A methionine on one of the target's helices sits in the middle of this site, with a phenylalanine and an arginine on a neighboring helix and a short glycine-rich loop nearby. The target is a bacterial HD domain-containing protein, and the binder is an antibody Fv. Every structure and every effect on binding here is predicted by computation, not measured.

Target sequence: MSSGLSQRFEDALTFTARLHATQTRKGTEIPYIAHLLAVASLVITHGGDQDEAIAGLFHDTIEDQGGRPTWEMIRAQFGERVAAIIDGCTDTDVQLKPPWRERKERYLHHLRAASPSVKLVAAAVCEV

Starting Fv, numbered sequentially along each chain: VH: EVQLVQSGAEVKKPGESLKISCKGSGYGYGIEFISWVRQMPGKGLEWMGFILLDFGQSNYAPSFQGQVTISADKSISTAYLQWSSLKASDTAMYYCARIELKRKSYFMSSWGQGTLVTVSS VL: DIQMTQSPSSLSASVGDRVTITCRASQSIDKGLAWYQQKPGKAPKLLIYAASTLQSGVPSRFSGSGSGTDFTLTISSLQPEDFATYYCQQSFTLPFTFGQGTKVEIK

Computed backbone of the complex, before any changes:
Amino acid sequence: MSSGLSQRFEDALTFTARLHATQTRKGTEIPYIAHLLAVASLVITHGGDQDEAIAGLFHDTIEDQGGRPTWEMIRAQFGERVAAIIDGCTDTDVQLKPPWRERKERYLHHLRAASPSVKLVAAAVCEV
Amino acid sequence: EVQLVQSGAEVKKPGESLKISCKGSGYGYGIEFISWVRQMPGKGLEWMGFILLDFGQSNYAPSFQGQVTISADKSISTAYLQWSSLKASDTAMYYCARIELKRKSYFMSSWGQGTLVTVSS
Amino acid sequence: DIQMTQSPSSLSASVGDRVTITCRASQSIDKGLAWYQQKPGKAPKLLIYAASTLQSGVPSRFSGSGSGTDFTLTISSLQPEDFATYYCQQSFTLPFTFGQGTKVEIK
Repeated sequence: MSSGLSQRFEDALTFTARLHATQTRKGTEIPYIAHLLAVASLVITHGGDQDEAIAGLFHDTIEDQGGRPTWEMIRAQFGERVAAIIDGCTDTDVQLKPPWRERKERYLHHLRAASPSVKLVAAAVCEV
Repeated sequence: EVQLVQSGAEVKKPGESLKISCKGSGYGYGIEFISWVRQMPGKGLEWMGFILLDFGQSNYAPSFQGQVTISADKSISTAYLQWSSLKASDTAMYYCARIELKRKSYFMSSWGQGTLVTVSS
Repeated sequence: DIQMTQSPSSLSASVGDRVTITCRASQSIDKGLAWYQQKPGKAPKLLIYAASTLQSGVPSRFSGSGSGTDFTLTISSLQPEDFATYYCQQSFTLPFTFGQGTKVEIK
């Protein structure tokens, strides 16, 4: 058995792959799943638990894939902690879209107040 | 094109159990959501809940929670709606519908033909 | 739960008329609204999703508008096949909820 990863993580991989099946990185033909896998990998290698890794796979869901109903489906399937991390990351991601210097400064300030789990996942998103 | 075919009309007595089906075809790659919608005689549409076909996870509207069971058999692309004990007030038309996600919005893009359930003494 | 209220409950109109049906949400639903048409004895049919996006195969005389709490379905020139009941439905949050319907009848 891998360290702290289980069927829940496998289910999350399948779910996010199908949810983002036709999505690519902006301005490229690269399947968006590549980004999500990279985020989850960084979370795991920096000591993140299963919930944090799963949240990494879903961090763009509210922005990109159906808003509140999709978040509710993820919450029902993967639990409250995963849903809370995604919610925290979504607020952070919205801040990343204004003029980047100004948004980056606000994002860093917001991140200082965020939970440890949100910080870990948000940091992984920034690296990739 | 997604097509949904429902099981035939049912005539039942109060207290009997019932399971009706919705078989889909033409699904693409991705997550398939199947919704159940009730329409009582002469009334409007009521969303009952949905199931994620591939995962078997159901979500219910509050007024239907504990009143019906939504389930699926992924191997035959079929969703089910079932009652353990029918009431006369369950007399209605029941539709299944495929929920689609486009432009960040969910909507019911394909509908089954309906299953009329009549419950009377 | 988000309540959806349609106006009017019914209307009578002649072929060629411009018809407007409104739908009001009890709280903001952004653009998370769909419109359906249902003829007697038939399943509902999707007309519009995301408040204003016309479903493929739906005639261009149908249009939707609105955001937030107030939404409108417009039929620019009513045709004989448009006499039906129309429902709005919010998809902003679970549970999904329908309006009570608007019946469009021949005058």

That methionine, target Met73, initially meets heavy-chain Phe33, Phe50 and Tyr106. Heavy-chain Ile31, Leu52 and Phe55 gather around target Phe15, and heavy-chain Asp54 forms a salt bridge with target Arg18. Light-chain Leu94 and Phe96 rest on target Pro69.

The first candidate, heavy-chain p.Ile31Asn + p.Leu52Tyr + p.Asp54Ser with light-chain p.Thr93Tyr, is a far poorer predicted binder than the start. It replaces two aliphatic partners of target Phe15 and removes the charge paired with Arg18. Either could be costly, but no reliable pose emerges, and the changes cannot be judged separately.

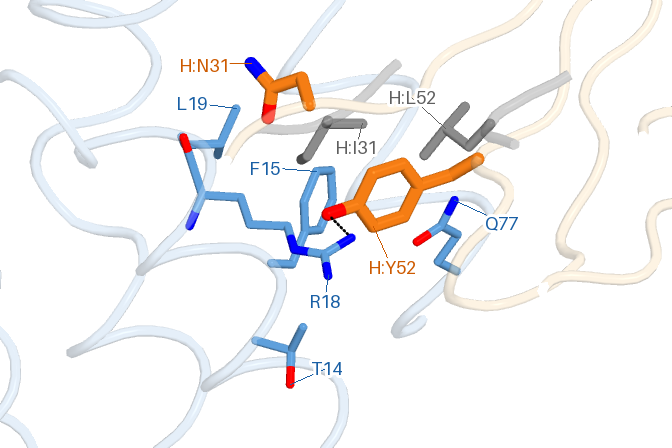
Heavy-chain p.Leu52Tyr + p.Ile31Asn near target Phe15 and Arg18, with old side chains gray, new ones orange and target residues blue. In every panel, a dashed line is a polar contact in that particular model; the text follows the consensus of the predictions, so the two can differ.

Heavy-chain p.Gly30Thr is computed to be neutral. The glycine in CDR-H1 only grazes target Arg18, and threonine adds an equally faint touch on Ala21. The starting Fv remains the working design.

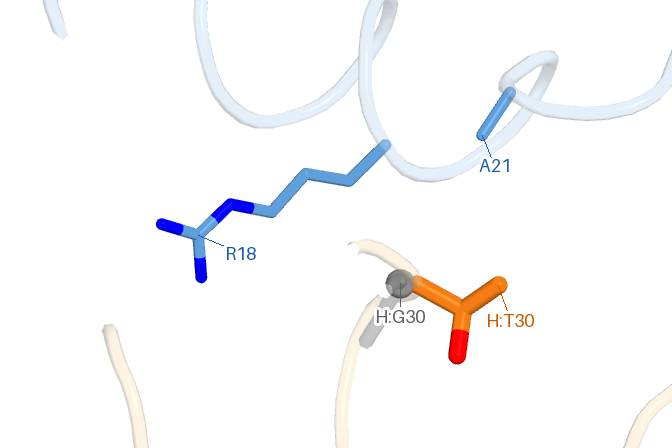
Heavy-chain p.Gly30Thr beside target Arg18 and Ala21.

Light-chain p.Gly32Lys is predicted to be helpful and is carried forward. This CDR-L1 glycine has no consistent contact, whereas lysine just reaches the target loop at Gln65, Gly66 and Gly67. A long, positive side chain may suit the loop's backbone carbonyls, though such light contact explains the gain only weakly.

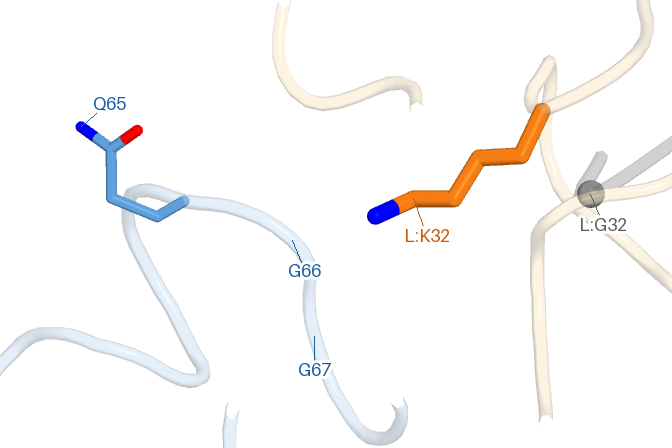
Light-chain p.Gly32Lys with target Gln65, Gly66 and Gly67.

In CDR-L3, light-chain p.Phe92Tyr is predicted to be harmless but brings no gain, so it is not kept. Both rings merely brush target Arg68 and Pro69, and the added hydroxyl finds no evident partner.

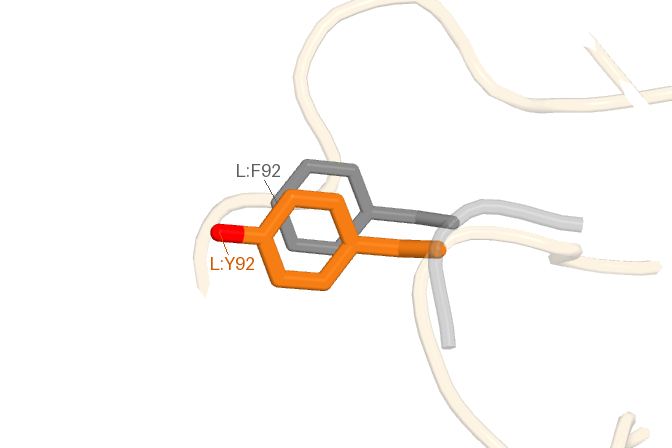
The site of light-chain p.Phe92Tyr.

Heavy-chain p.Ile31Leu is predicted to stabilize the complex and joins the working design. Leucine keeps isoleucine's contacts with target Phe15 and Arg18 and also reaches Leu19. Moving the branch one carbon outward probably fits this hydrophobic patch better, although the Leu19 contact does not persist in every later model. The gain comes despite heavy-chain Lys74 now lying near the like-charged target Arg18.

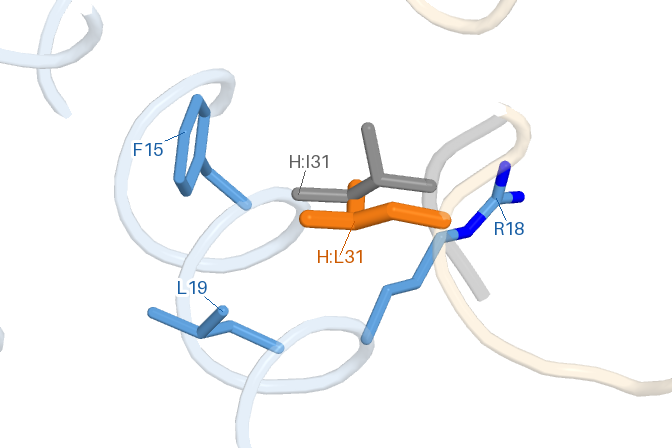
Heavy-chain p.Ile31Leu against target Phe15, Arg18 and Leu19.

With heavy-chain p.Gln57Thr, predicted binding is essentially unchanged, and the working design keeps glutamine. Either residue in this CDR-H2 position lies against target Ala76 and hydrogen-bonds to Gln77, so the shorter one appears to do the same job. Heavy-chain Lys74 no longer approaches target Arg18, with no visible benefit.

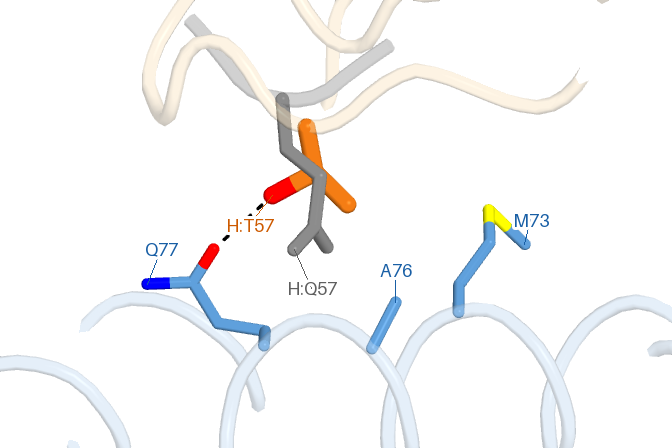
Heavy-chain p.Gln57Thr with target Met73, Ala76 and Gln77.

Heavy-chain p.Gln57Val + p.Leu101Asn + p.Tyr106Ser with light-chain p.Leu94His is computed to be strongly unfavorable and is dropped. The Fv cannot be placed with confidence, so only the old contacts offer clues. Heavy-chain Tyr106 covers target Gly66, Pro69 and Met73 and hydrogen-bonds to Thr70, a span serine could hardly match. Valine cannot make glutamine's side-chain hydrogen bond to target Gln77, and the replaced leucines lie against target Gln65 and Gly66 (heavy-chain) and Pro69 and Glu72 (light-chain). The damage may well be shared.

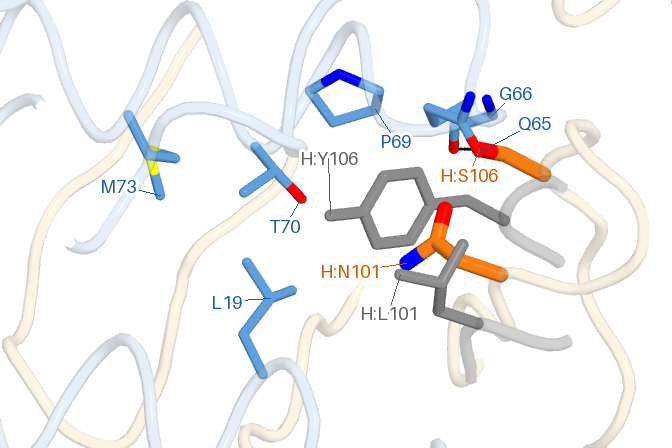
Heavy-chain p.Tyr106Ser + p.Leu101Asn near target Gln65, Gly66, Pro69, Thr70 and Met73.

The candidate combining heavy-chain p.Leu52Ile + p.Phe55Trp + p.Lys104Arg with light-chain p.Phe92Arg is a much poorer predicted binder and is set aside. Isoleucine loses leucine's hold on target Phe15. Tryptophan stays on target Asp11, Phe15 and Gln77 but trades Thr14 for Phe78, while heavy-chain Leu31 leaves target Leu19. Heavy-chain Arg104 preserves the hydrogen bond to the backbone of target Glu63 but comes near another positive charge, target Lys97. The light-chain arginine remains peripheral. Disturbed packing and charge repulsion are both plausible causes.

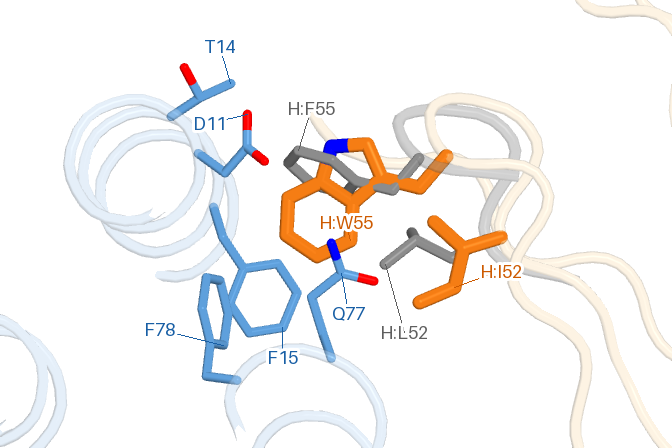
Heavy-chain p.Phe55Trp + p.Leu52Ile among target Asp11, Thr14, Phe15, Gln77 and Phe78.

Heavy-chain p.Phe33Val + p.Gln57Thr + p.Ser58Pro + p.Tyr106Trp is computed to be favorable, and all four changes enter the working design. Tryptophan covers target Gly66, Pro69 and Met73 as tyrosine does and retains a hydrogen bond to Thr70. Valine still touches target Met73, which heavy-chain Leu52 now reaches too. Threonine adds packing against target Gln77, proline skims Ala76, and heavy-chain Leu101 slips off target Gly66. The smaller valine may make room for the larger ring, but no single change can take the credit; the threonine alone was neutral.

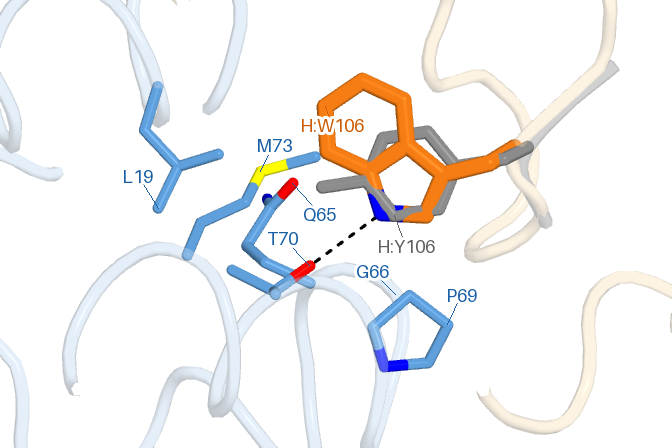
Heavy-chain p.Tyr106Trp over target Gly66, Pro69, Thr70 and Met73.

Heavy-chain p.Gly30Leu + p.Leu31Ile with light-chain p.Ser91Gly + p.Phe96His is predicted to destabilize the complex severely and is discarded. It undoes the earlier helpful change beside target Phe15 and puts a more polar ring where light-chain Phe96 meets target Pro69. The other two positions had only marginal contacts. Without a trustworthy pose, the cause stays unresolved.

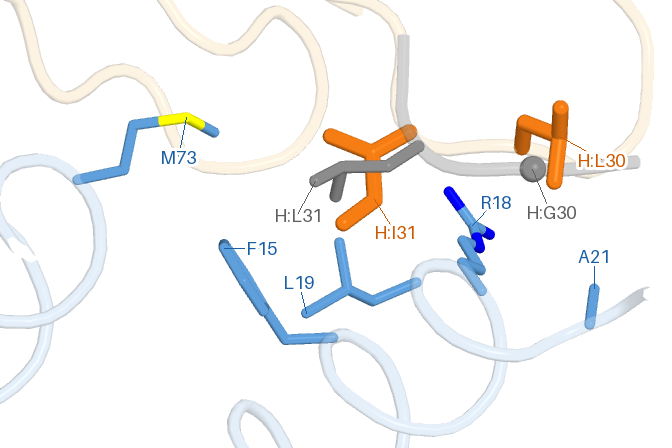
Heavy-chain p.Leu31Ile + p.Gly30Leu near target Phe15, Arg18, Leu19 and Ala21.

Heavy-chain p.Tyr29Trp + p.Gly30Gln + p.Thr57Gln + p.Leu101Asn is predicted to be harmful, so the working design stands. Tryptophan adds target Ala17 to tyrosine's contacts with Arg18 and Ala21, heavy-chain Gln30 stays at the rim, and asparagine gains hydrogen bonds to target Gln65. Against that, heavy-chain position 57 loses its hydrogen bond to target Gln77, and heavy-chain Lys104 comes away from target Asp64. With gains and losses mixed, the contacts do not clearly explain the result.

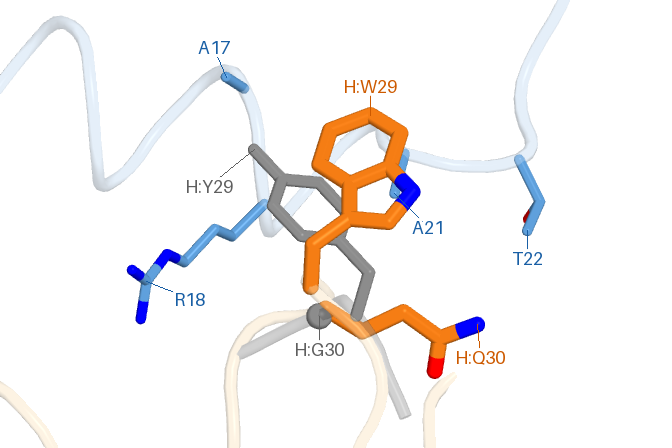
Heavy-chain p.Tyr29Trp + p.Gly30Gln beside target Ala17, Arg18, Ala21 and Thr22.

Light-chain p.Leu94Arg is computed to be highly unfavorable and is not retained. Leucine lies against both target Pro69 and Glu72. Arginine forms a salt bridge with Glu72 but gives up Pro69 and approaches the positive target Arg75. Farther away, heavy-chain Val33 loses target Met73, and heavy-chain Thr57 its packing against target Gln77. The new ion pair apparently cannot repay the lost packing and the nearby like charge.

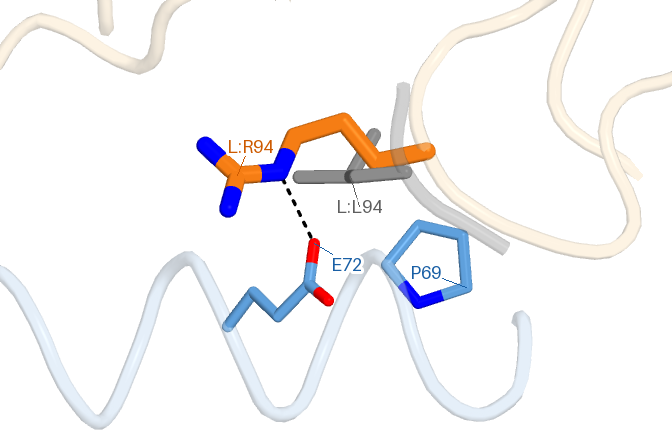
Light-chain p.Leu94Arg with target Pro69 and Glu72.

In CDR-H3, heavy-chain p.Arg103Gly makes no appreciable difference to predicted binding and is not adopted. The arginine has no stable partner on the target, which probably makes it dispensable, and glycine only grazes target Asp64. Meanwhile, heavy-chain Trp106 gains target Leu19 and heavy-chain Lys104 loses target Asp64.

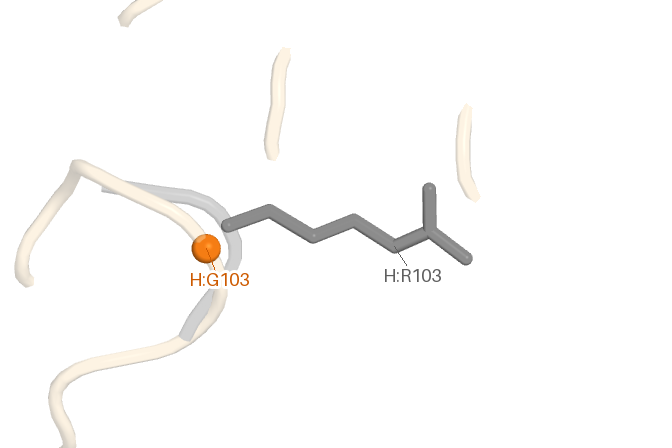
The site of heavy-chain p.Arg103Gly.

Heavy-chain p.Tyr29Pro is predicted to be harmless, without improving on the working design, so tyrosine stays. Its ring leans on target Arg18 and Ala21, whereas proline scarcely reaches Ala21 and Thr22. That this costs so little suggests the ring's packing is a minor part of the interface.

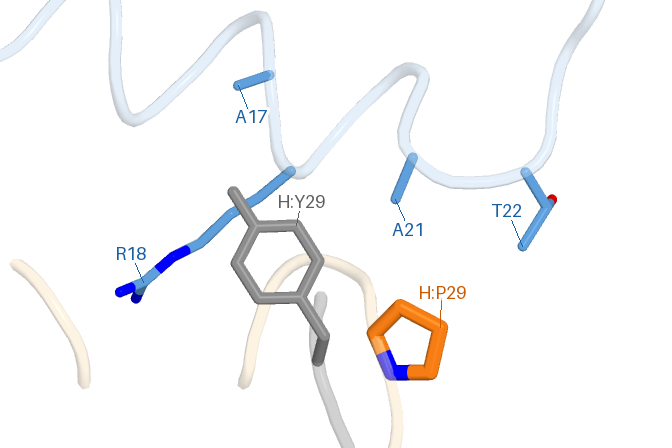
Heavy-chain p.Tyr29Pro near target Arg18, Ala21 and Thr22.

The best design overall carries light-chain p.Gly32Lys and heavy-chain p.Ile31Leu + p.Phe33Val + p.Gln57Thr + p.Ser58Pro + p.Tyr106Trp. It is a far better predicted binder than the start, and its interface is modelled with confidence.

Final sequence: VH: EVQLVQSGAEVKKPGESLKISCKGSGYGYGLEVISWVRQMPGKGLEWMGFILLDFGTPNYAPSFQGQVTISADKSISTAYLQWSSLKASDTAMYYCARIELKRKSWFMSSWGQGTLVTVSS VL: DIQMTQSPSSLSASVGDRVTITCRASQSIDKKLAWYQQKPGKAPKLLIYAASTLQSGVPSRFSGSGSGTDFTLTISSLQPEDFATYYCQQSFTLPFTFGQGTKVEIK

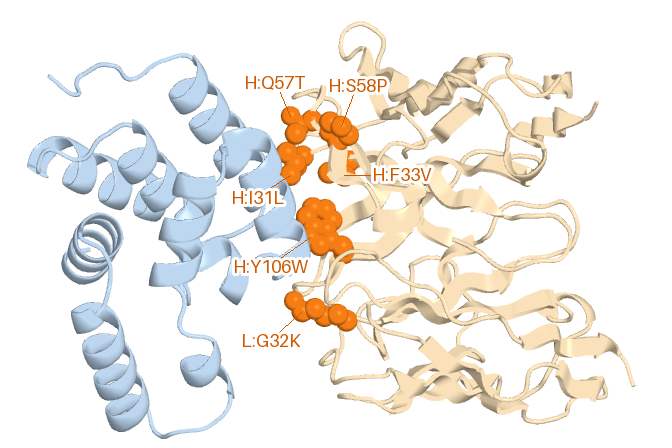
The whole final complex, with the target pale blue, the binder pale orange and side chains that differ from the start as orange spheres.

The predictions favor a binder that covers target Phe15, Met73 and Pro69 with well-fitted nonpolar side chains. In the heavy chain, that means leucines at 31 and 52 and phenylalanine at 55 around target Phe15, with Val33 and Phe50 on target Met73. It also means a large aromatic at heavy-chain 106 that spans target Gly66, Pro69 and Met73 and can hydrogen-bond to Thr70. Light-chain Leu94 and Phe96 complete the cover over target Pro69. Among these, only the preferences at heavy-chain 31 and light-chain 94 rest on single changes.

Around this core, the favored design is polar: heavy-chain Asp54 pairs with target Arg18, heavy-chain 57 hydrogen-bonds to target Gln77, and light-chain Lys32 reaches toward the glycine-rich loop. Heavy-chain 29, 30 and 103 and light-chain 92 tolerate the single changes tried. The predictions argue against trading the leucine on target Pro69 for a charged residue, even one that gains a salt bridge, and against making several hydrophobic contact residues polar at once.